# Designing a minibinder for an ArnR1-like protein

The target is an ArnR1-like winged helix-turn-helix domain-containing protein from Thermoprotei, or possibly one domain of it. Its site combines leucine-rich helical surfaces, a few charged side chains and a loop near the N-terminus.

Target sequence: MDKRSNSISIDLNVIFRILDVISDQQPHIVNEITAKAGLSKATAVKYIPLLELLGLVEIRGRKPKRVLITEKGLRIYTEMLKLYGLLGIQVP

The starting binder has 65 residues and meets the target with two helices: DKEEEVEKEIRNLRRQMRRFVRAAERIIKKNPGLSSKKIREIKRALRFLMELFYEIIEILEEENQ

This is the structural model for those sequences.
Amino acid sequence: MDKRSNSISIDLNVIFRILDVISDQQPHIVNEITAKAGLSKATAVKYIPLLELLGLVEIRGRKPKRVLITEKGLRIYTEMLKLYGLLGIQVP
Amino acid sequence: DKEEEVEKEIRNLRRQMRRFVRAAERIIKKNPGLSSKKIREIKRALRFLMELFYEIIEILEEENQ
């Protein structure tokens, strides 16, 4: 379902999808994350800095920037995945 | 206008968290055989999400100045 609106709102499921892509604890470039998480470029530009501010990811280098999940990020991801399973909610 | 957008976003985040809480309450109430361990796991995971939710709100409130 397309939930397009006049502004991009913060969606916890989008946070989960980004963390899921990088959960292998390997460096990922932003375009790879965007494609695998099914995000627009505008959405990724909003979320990646937010995740860095929250301490869930670390950004390394330039051209290309590489995104790496942090210990905190992995813990949040693991707890969200656990919650989805316990509640019977389909993983986004 | 910026203050209104931040408040709208905070309401949106609050609604998302309530969905998870209500889903958890429904599962616990409808499954009286759930182990104490599983109930604690659900509550722990919700606490982690709640803390994340409040950190996001803190960032939004600081940006709204």

All structures and outcomes here are computed, not measured, so real binding may differ. Each round makes replacements in the template, the best binder so far.

## Round 1

Problem: Binder L52 touches target L54, binder I59 touches target L50, L53 and L54, and binder M50 has no steady partner. What does M50N/L52F/I59V do?

Solution: It is predicted to improve binding and becomes the template. F52 reaches target L12, I15, L54, L56 and I76, V59 gives up target L50, and N50 stays unengaged. The aromatic ring probably fills a hydrophobic hollow better, though its contribution is not isolated.

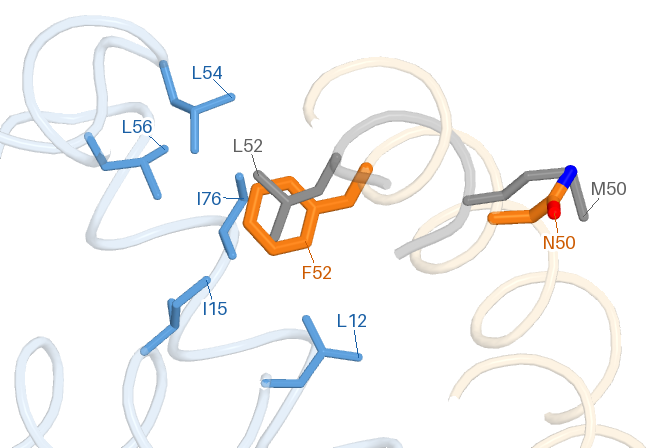
L52F/M50N with target L12, I15, L54, L56 and I76, showing old side chains in gray, new ones in orange and target residues in blue. These views use one predicted model apiece and draw its polar contacts as dashes; the text follows the consensus of the predictions, so the two can differ.

## Round 2

Problem: Binder L46 meets target L83, F48 target I76 and E79, V59 target L53 and L54, and L60 target I10. How does L46E/F48W/V59F/L60I fare?

Solution: Predicted binding is much weaker, with no reliable placement of the binder. A charge beside leucine, or crowding by larger rings, may be responsible.

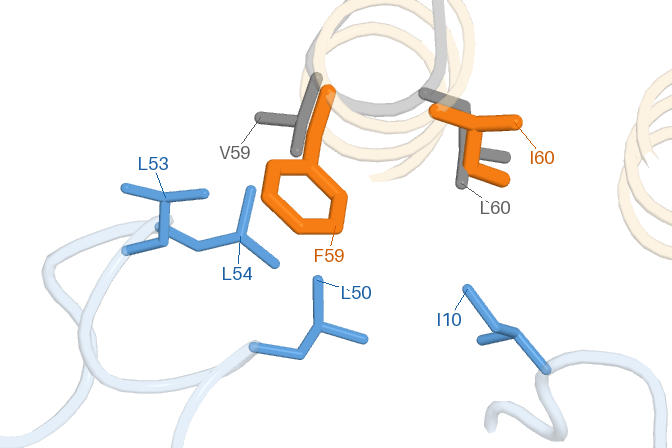
V59F/L60I with target I10, L50, L53 and L54.

## Round 3

Problem: Binder Q16 hydrogen-bonds to the target backbone at I10 and L12. F20 rests on target L83, Y84 and I89, A23 grazes target L87, and F52 occupies the hollow. What follows from Q16F/F20R/A23V/F52L?

Solution: The set is computed to be very unfavorable, and the complex is uncertain. Phenylalanine cannot make glutamine's side-chain hydrogen bonds, arginine brings charge to a nonpolar patch, and leucine is smaller than the ring it replaces. Each could contribute.

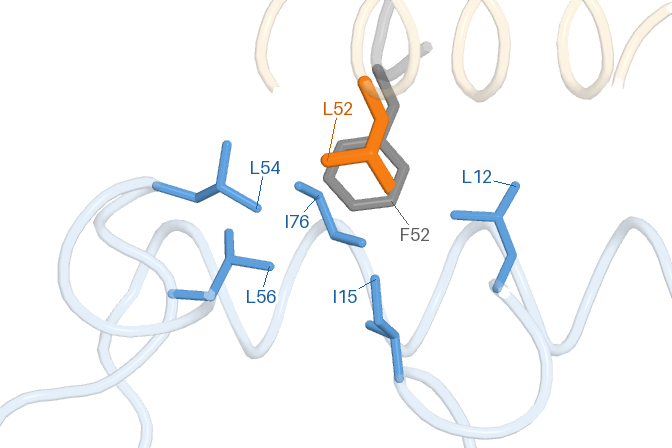
F52L with target L12, I15, L54, L56 and I76.

## Round 4

Problem: Binder Q16 bonds to the target's loop, and F52 sits among aliphatic target side chains. What about Q16F/F52Y?

Solution: The pair is predicted to impair binding greatly, leaving no trustworthy contacts. Lost backbone bonds, a buried hydroxyl without a partner, or both could explain it.

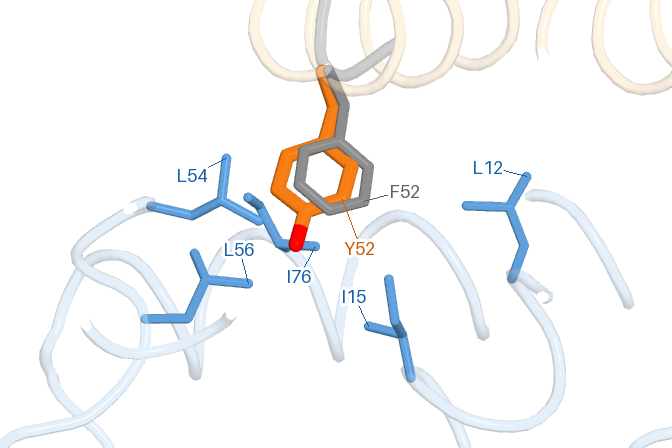
F52Y laid onto the template's pose, with target L12, I15, L54, L56 and I76.

## Round 5

Problem: Binder L13 touches target I10, F20 the patch around target Y84, and V59 target L53 and L54, while E55 pairs with target K72. How does L13F/F20N/E55Q/V59L compare?

Solution: Predicted binding is far weaker, and no dependable arrangement emerges. Plausibly, asparagine covers the nonpolar patch poorly and neutral glutamine forfeits the salt bridge.

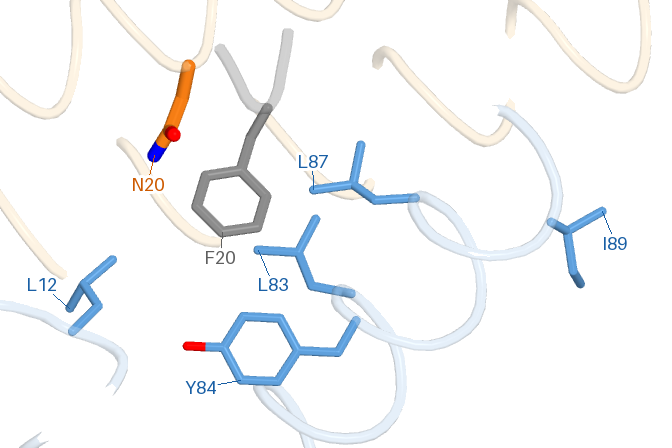
F20N with target L83, Y84, L87 and I89.

## Round 6

Problem: Binder E9 contacts target S9 and I10, F20 and L46 share target L83, and E63 brushes target L53. What does E9F/F20L/L46D/E63W do?

Solution: It is computed to be highly unfavorable, and the binder's position is unresolved. Possible costs include losing E9's hydrogen bond to the target backbone and putting aspartate beside a leucine.

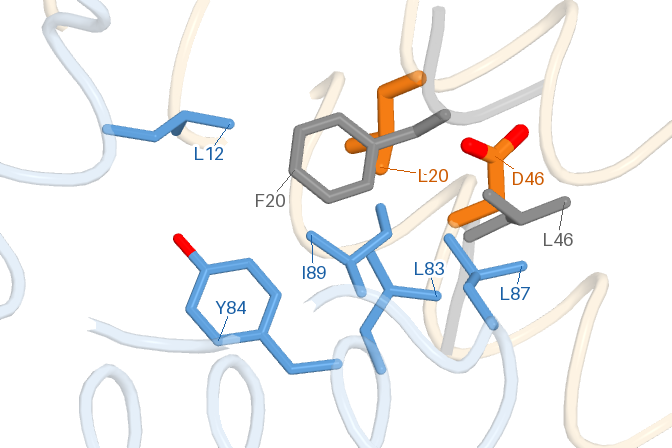
F20L/L46D with target L83, Y84, L87 and I89.

## Round 7

Problem: Binder L13 and Q16 engage target I10, I42 meets target L86, and L49 meets target L83. What comes of L13F/Q16E/I42V/L49F?

Solution: Predicted binding is much weaker. F13 adds target L12, V42 adds target L87, and F49 adds target E79 and M80, but binder positions 9, 12 and 16 all lose their hydrogen bonds to the target backbone. Extra packing apparently cannot compensate for releasing the loop.

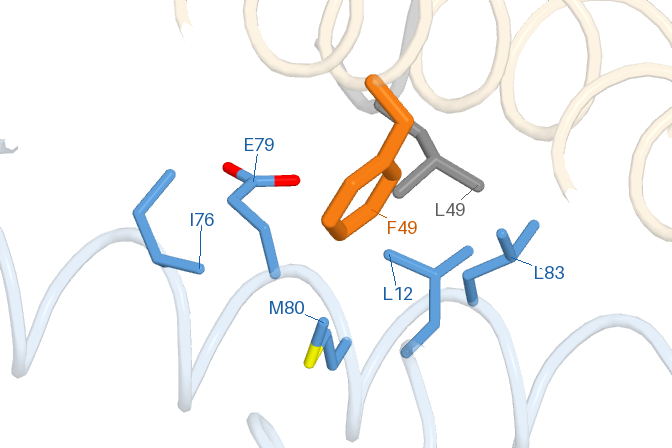
L49F with target I76, E79, M80 and L83.

## Round 8

Problem: Binder E5 and E63 skim target S7 and L53, respectively. N12 bonds to the backbone of target I10, and I56 touches target L54. How does E5F/N12Q/I56L/E63R fare?

Solution: It is predicted to impair binding. F5 rests against target S7, Q12 trades the backbone bond for contact with target S9, L56 adds target L50, and R63 has no steady partner. Binder F52 loses target L12, so disturbed packing in the hollow is one possible cause.

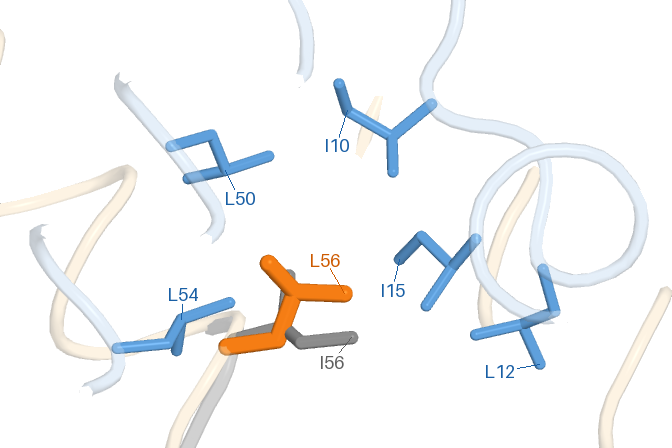
I56L with target I10, L50 and L54.

## Round 9

Problem: Binder K8 has no lasting contact, E9 engages target S9 and I10, and I27 lies on target L87, which binder A23 only grazes. What does K8R/E9N/A23I/I27V do?

Solution: Predicted binding is stronger, and all four replacements enter the template. I23 covers target L87 and I89, V27 retains target L87, N9 keeps the backbone bond to target I10, and R8 brushes target S7. Fuller hydrophobic coverage with the loop still held is a likely explanation.

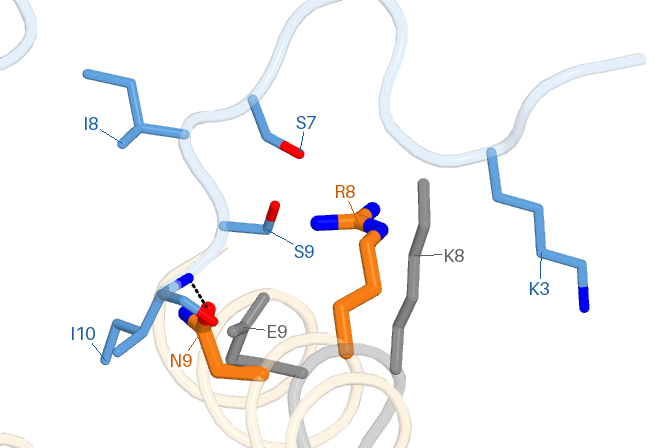
E9N/K8R with target S7, I8, S9 and I10.

## Round 10

Problem: Binder Q16 bonds to the target backbone, E41 and I42 touch target L86, and F52 fills the hollow. What follows from Q16H/E41D/I42D/F52W?

Solution: The combination is computed to be very unfavorable, without a credible docking geometry. Tryptophan may be too large, histidine may miss the backbone bonds, and aspartate may suit the target's leucines poorly.

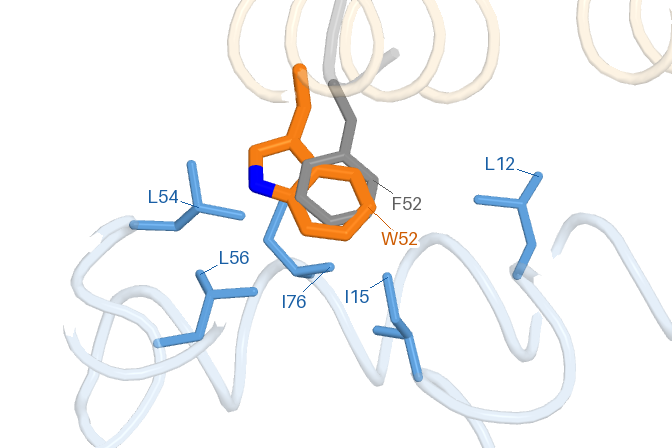
F52W with target L12, I15, L54, L56 and I76.

## Round 11

Problem: Binder E5 grazes target I8, L46 meets target L83, and V59 meets target L53 and L54. How does E5Q/L46K/V59L compare?

Solution: Predicted binding is far weaker. Q5 hydrogen-bonds to target S5 and S7, K46 only skims target L83, and L59 keeps the same partners. Lysine may be ill suited to its nonpolar surroundings, but the contacts do not explain so large a drop.

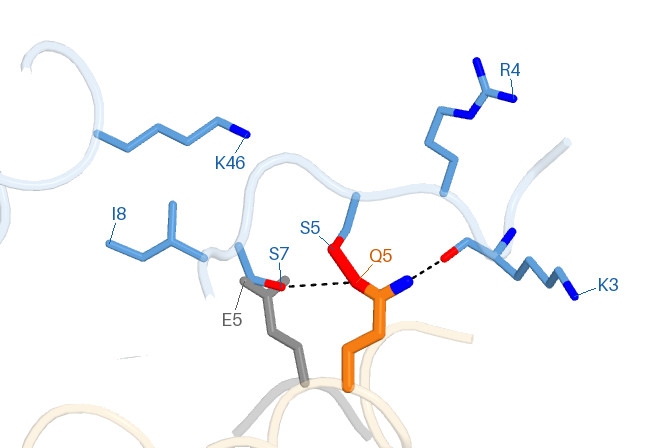
E5Q with target S5, S7 and I8.

## Round 12

Problem: Binder L13 touches target I10 and L12, L46 target L83, and I56 target I10 and L54. What about L13A/L46F/I56V?

Solution: It is predicted to impair binding severely. A13 hardly reaches target I10, V56 keeps only target L54, F46 makes marginal contact with target L83, and binder F52 loses target L12. The two shortened side chains probably leave target I10 underpacked.

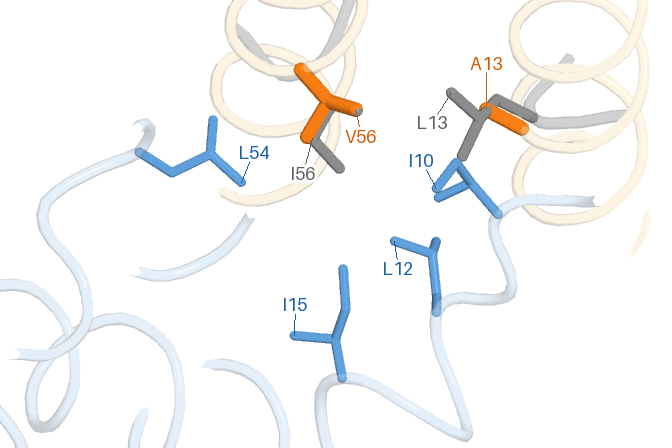
I56V/L13A with target I10, L12, I15 and L54.

## Round 13

Problem: Binder E5 lightly touches target I8, and N9 bonds to the backbone of target I10. What does E5Y/N9F do?

Solution: Predicted binding is much weaker. Y5 lies against target I8 and K46, and F9 against target I8, S9 and I10, but the backbone bond is gone. The loop seems to need a polar partner here more than added bulk.

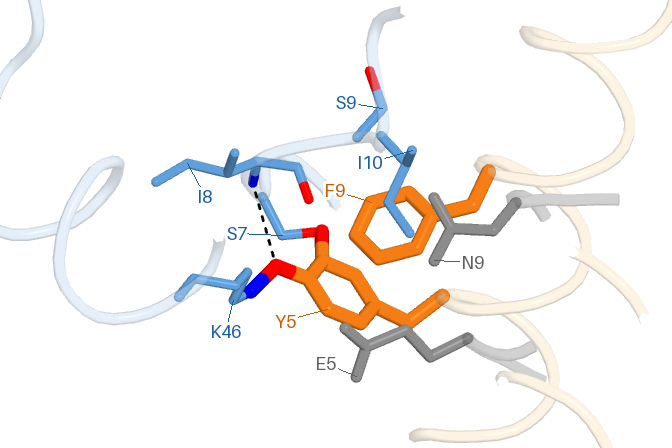
N9F/E5Y with target I8, S9, I10 and K46.

## Round 14

Problem: Binder A45 touches target L83, while F48 lies along target R75, I76 and E79. How does A45Y/F48K fare?

Solution: The pair is computed to be favorable and joins the template. Y45 spans target E79, K82, L83 and L86, and K48 forms a salt bridge with target E79. Binder E41 gains another with target K82, although binder A24 and L46 lose contacts. Broader packing and complementary charges may both help.

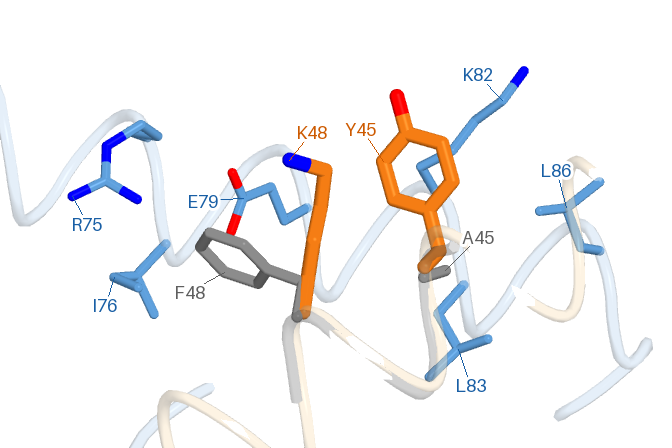
A45Y/F48K with target E79, K82, L83 and L86.

## Round 15

Problem: Binder Y45 covers the target helix from E79 to L86, L49 touches target M80 and L83, and F52 sits in the hollow. What comes of Y45F/L49W/F52Y?

Solution: It is predicted to impair binding sharply, and the binder cannot be placed with confidence. As in round 4, a hydroxyl in the hollow is suspect, though tryptophan could also crowd the interface.

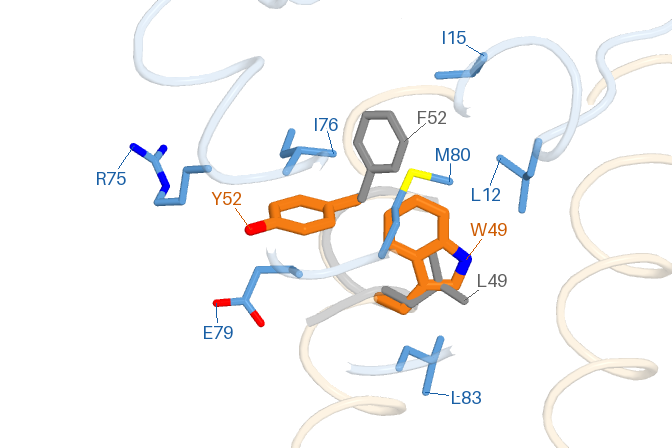
F52Y/L49W with target L12, I15, I76, M80 and L83.

## Round 16

Problem: Binder N12 hydrogen-bonds to target S9 and I10, while E41 pairs with target K82 and touches target L86. What does N12S/E41A do?

Solution: Predicted binding is about unchanged, and the template stays. S12 just grazes target I10, and A41 keeps only target L86. Binder I42 and L46 gain target L87 and L83, respectively, so the lost polar contacts may be either dispensable or offset by packing.

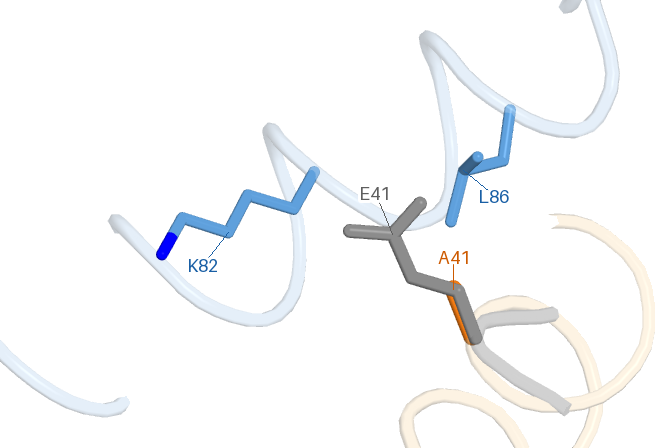
E41A with target K82 and L86.

## What the target wants

The best design carries the replacements from rounds 1, 9 and 14. Its interface is confidently modelled, and its predicted binding is far stronger than the starting binder's.

Final sequence: DKEEEVERNIRNLRRQMRRFVRIAERVIKKNPGLSSKKIREIKRYLRKLNEFFYEIIEVLEEENQ

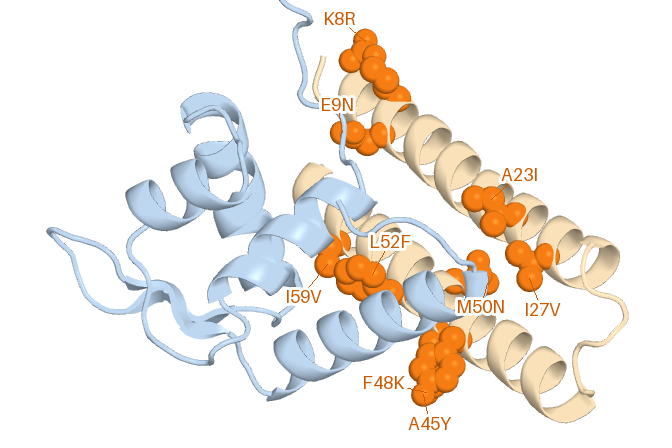
The whole final complex, with the target pale blue, the binder pale orange and side chains that differ from the start as orange spheres.

Because replacements always come in groups, preferences at single positions are inferences. On the binder's first helix, the predictions favor the amides N9 and Q16, which hydrogen-bond to the target backbone around I10, with binder L13 packed alongside. Farther along, they favor hydrophobic F20, I23 and V27 over the patch formed by target Y84, L87 and I89.

On the second helix, they favor phenylalanine at 52, within the hollow lined by target L12, I15, L54, L56 and I76, flanked by aliphatic binder residues at 49, 56, 59 and 60. Where the target surface carries charge, binder Y45 supplies broad contact, K48 pairs with target E79, and E55 pairs with target K72. Binder positions 12 and 41 appear more tolerant.

The predictions disfavor designs that put rings at binder positions 9 or 16, shrink L13 and I56, replace F20, add charge at 42 or 46, or exchange F52 for tyrosine or tryptophan.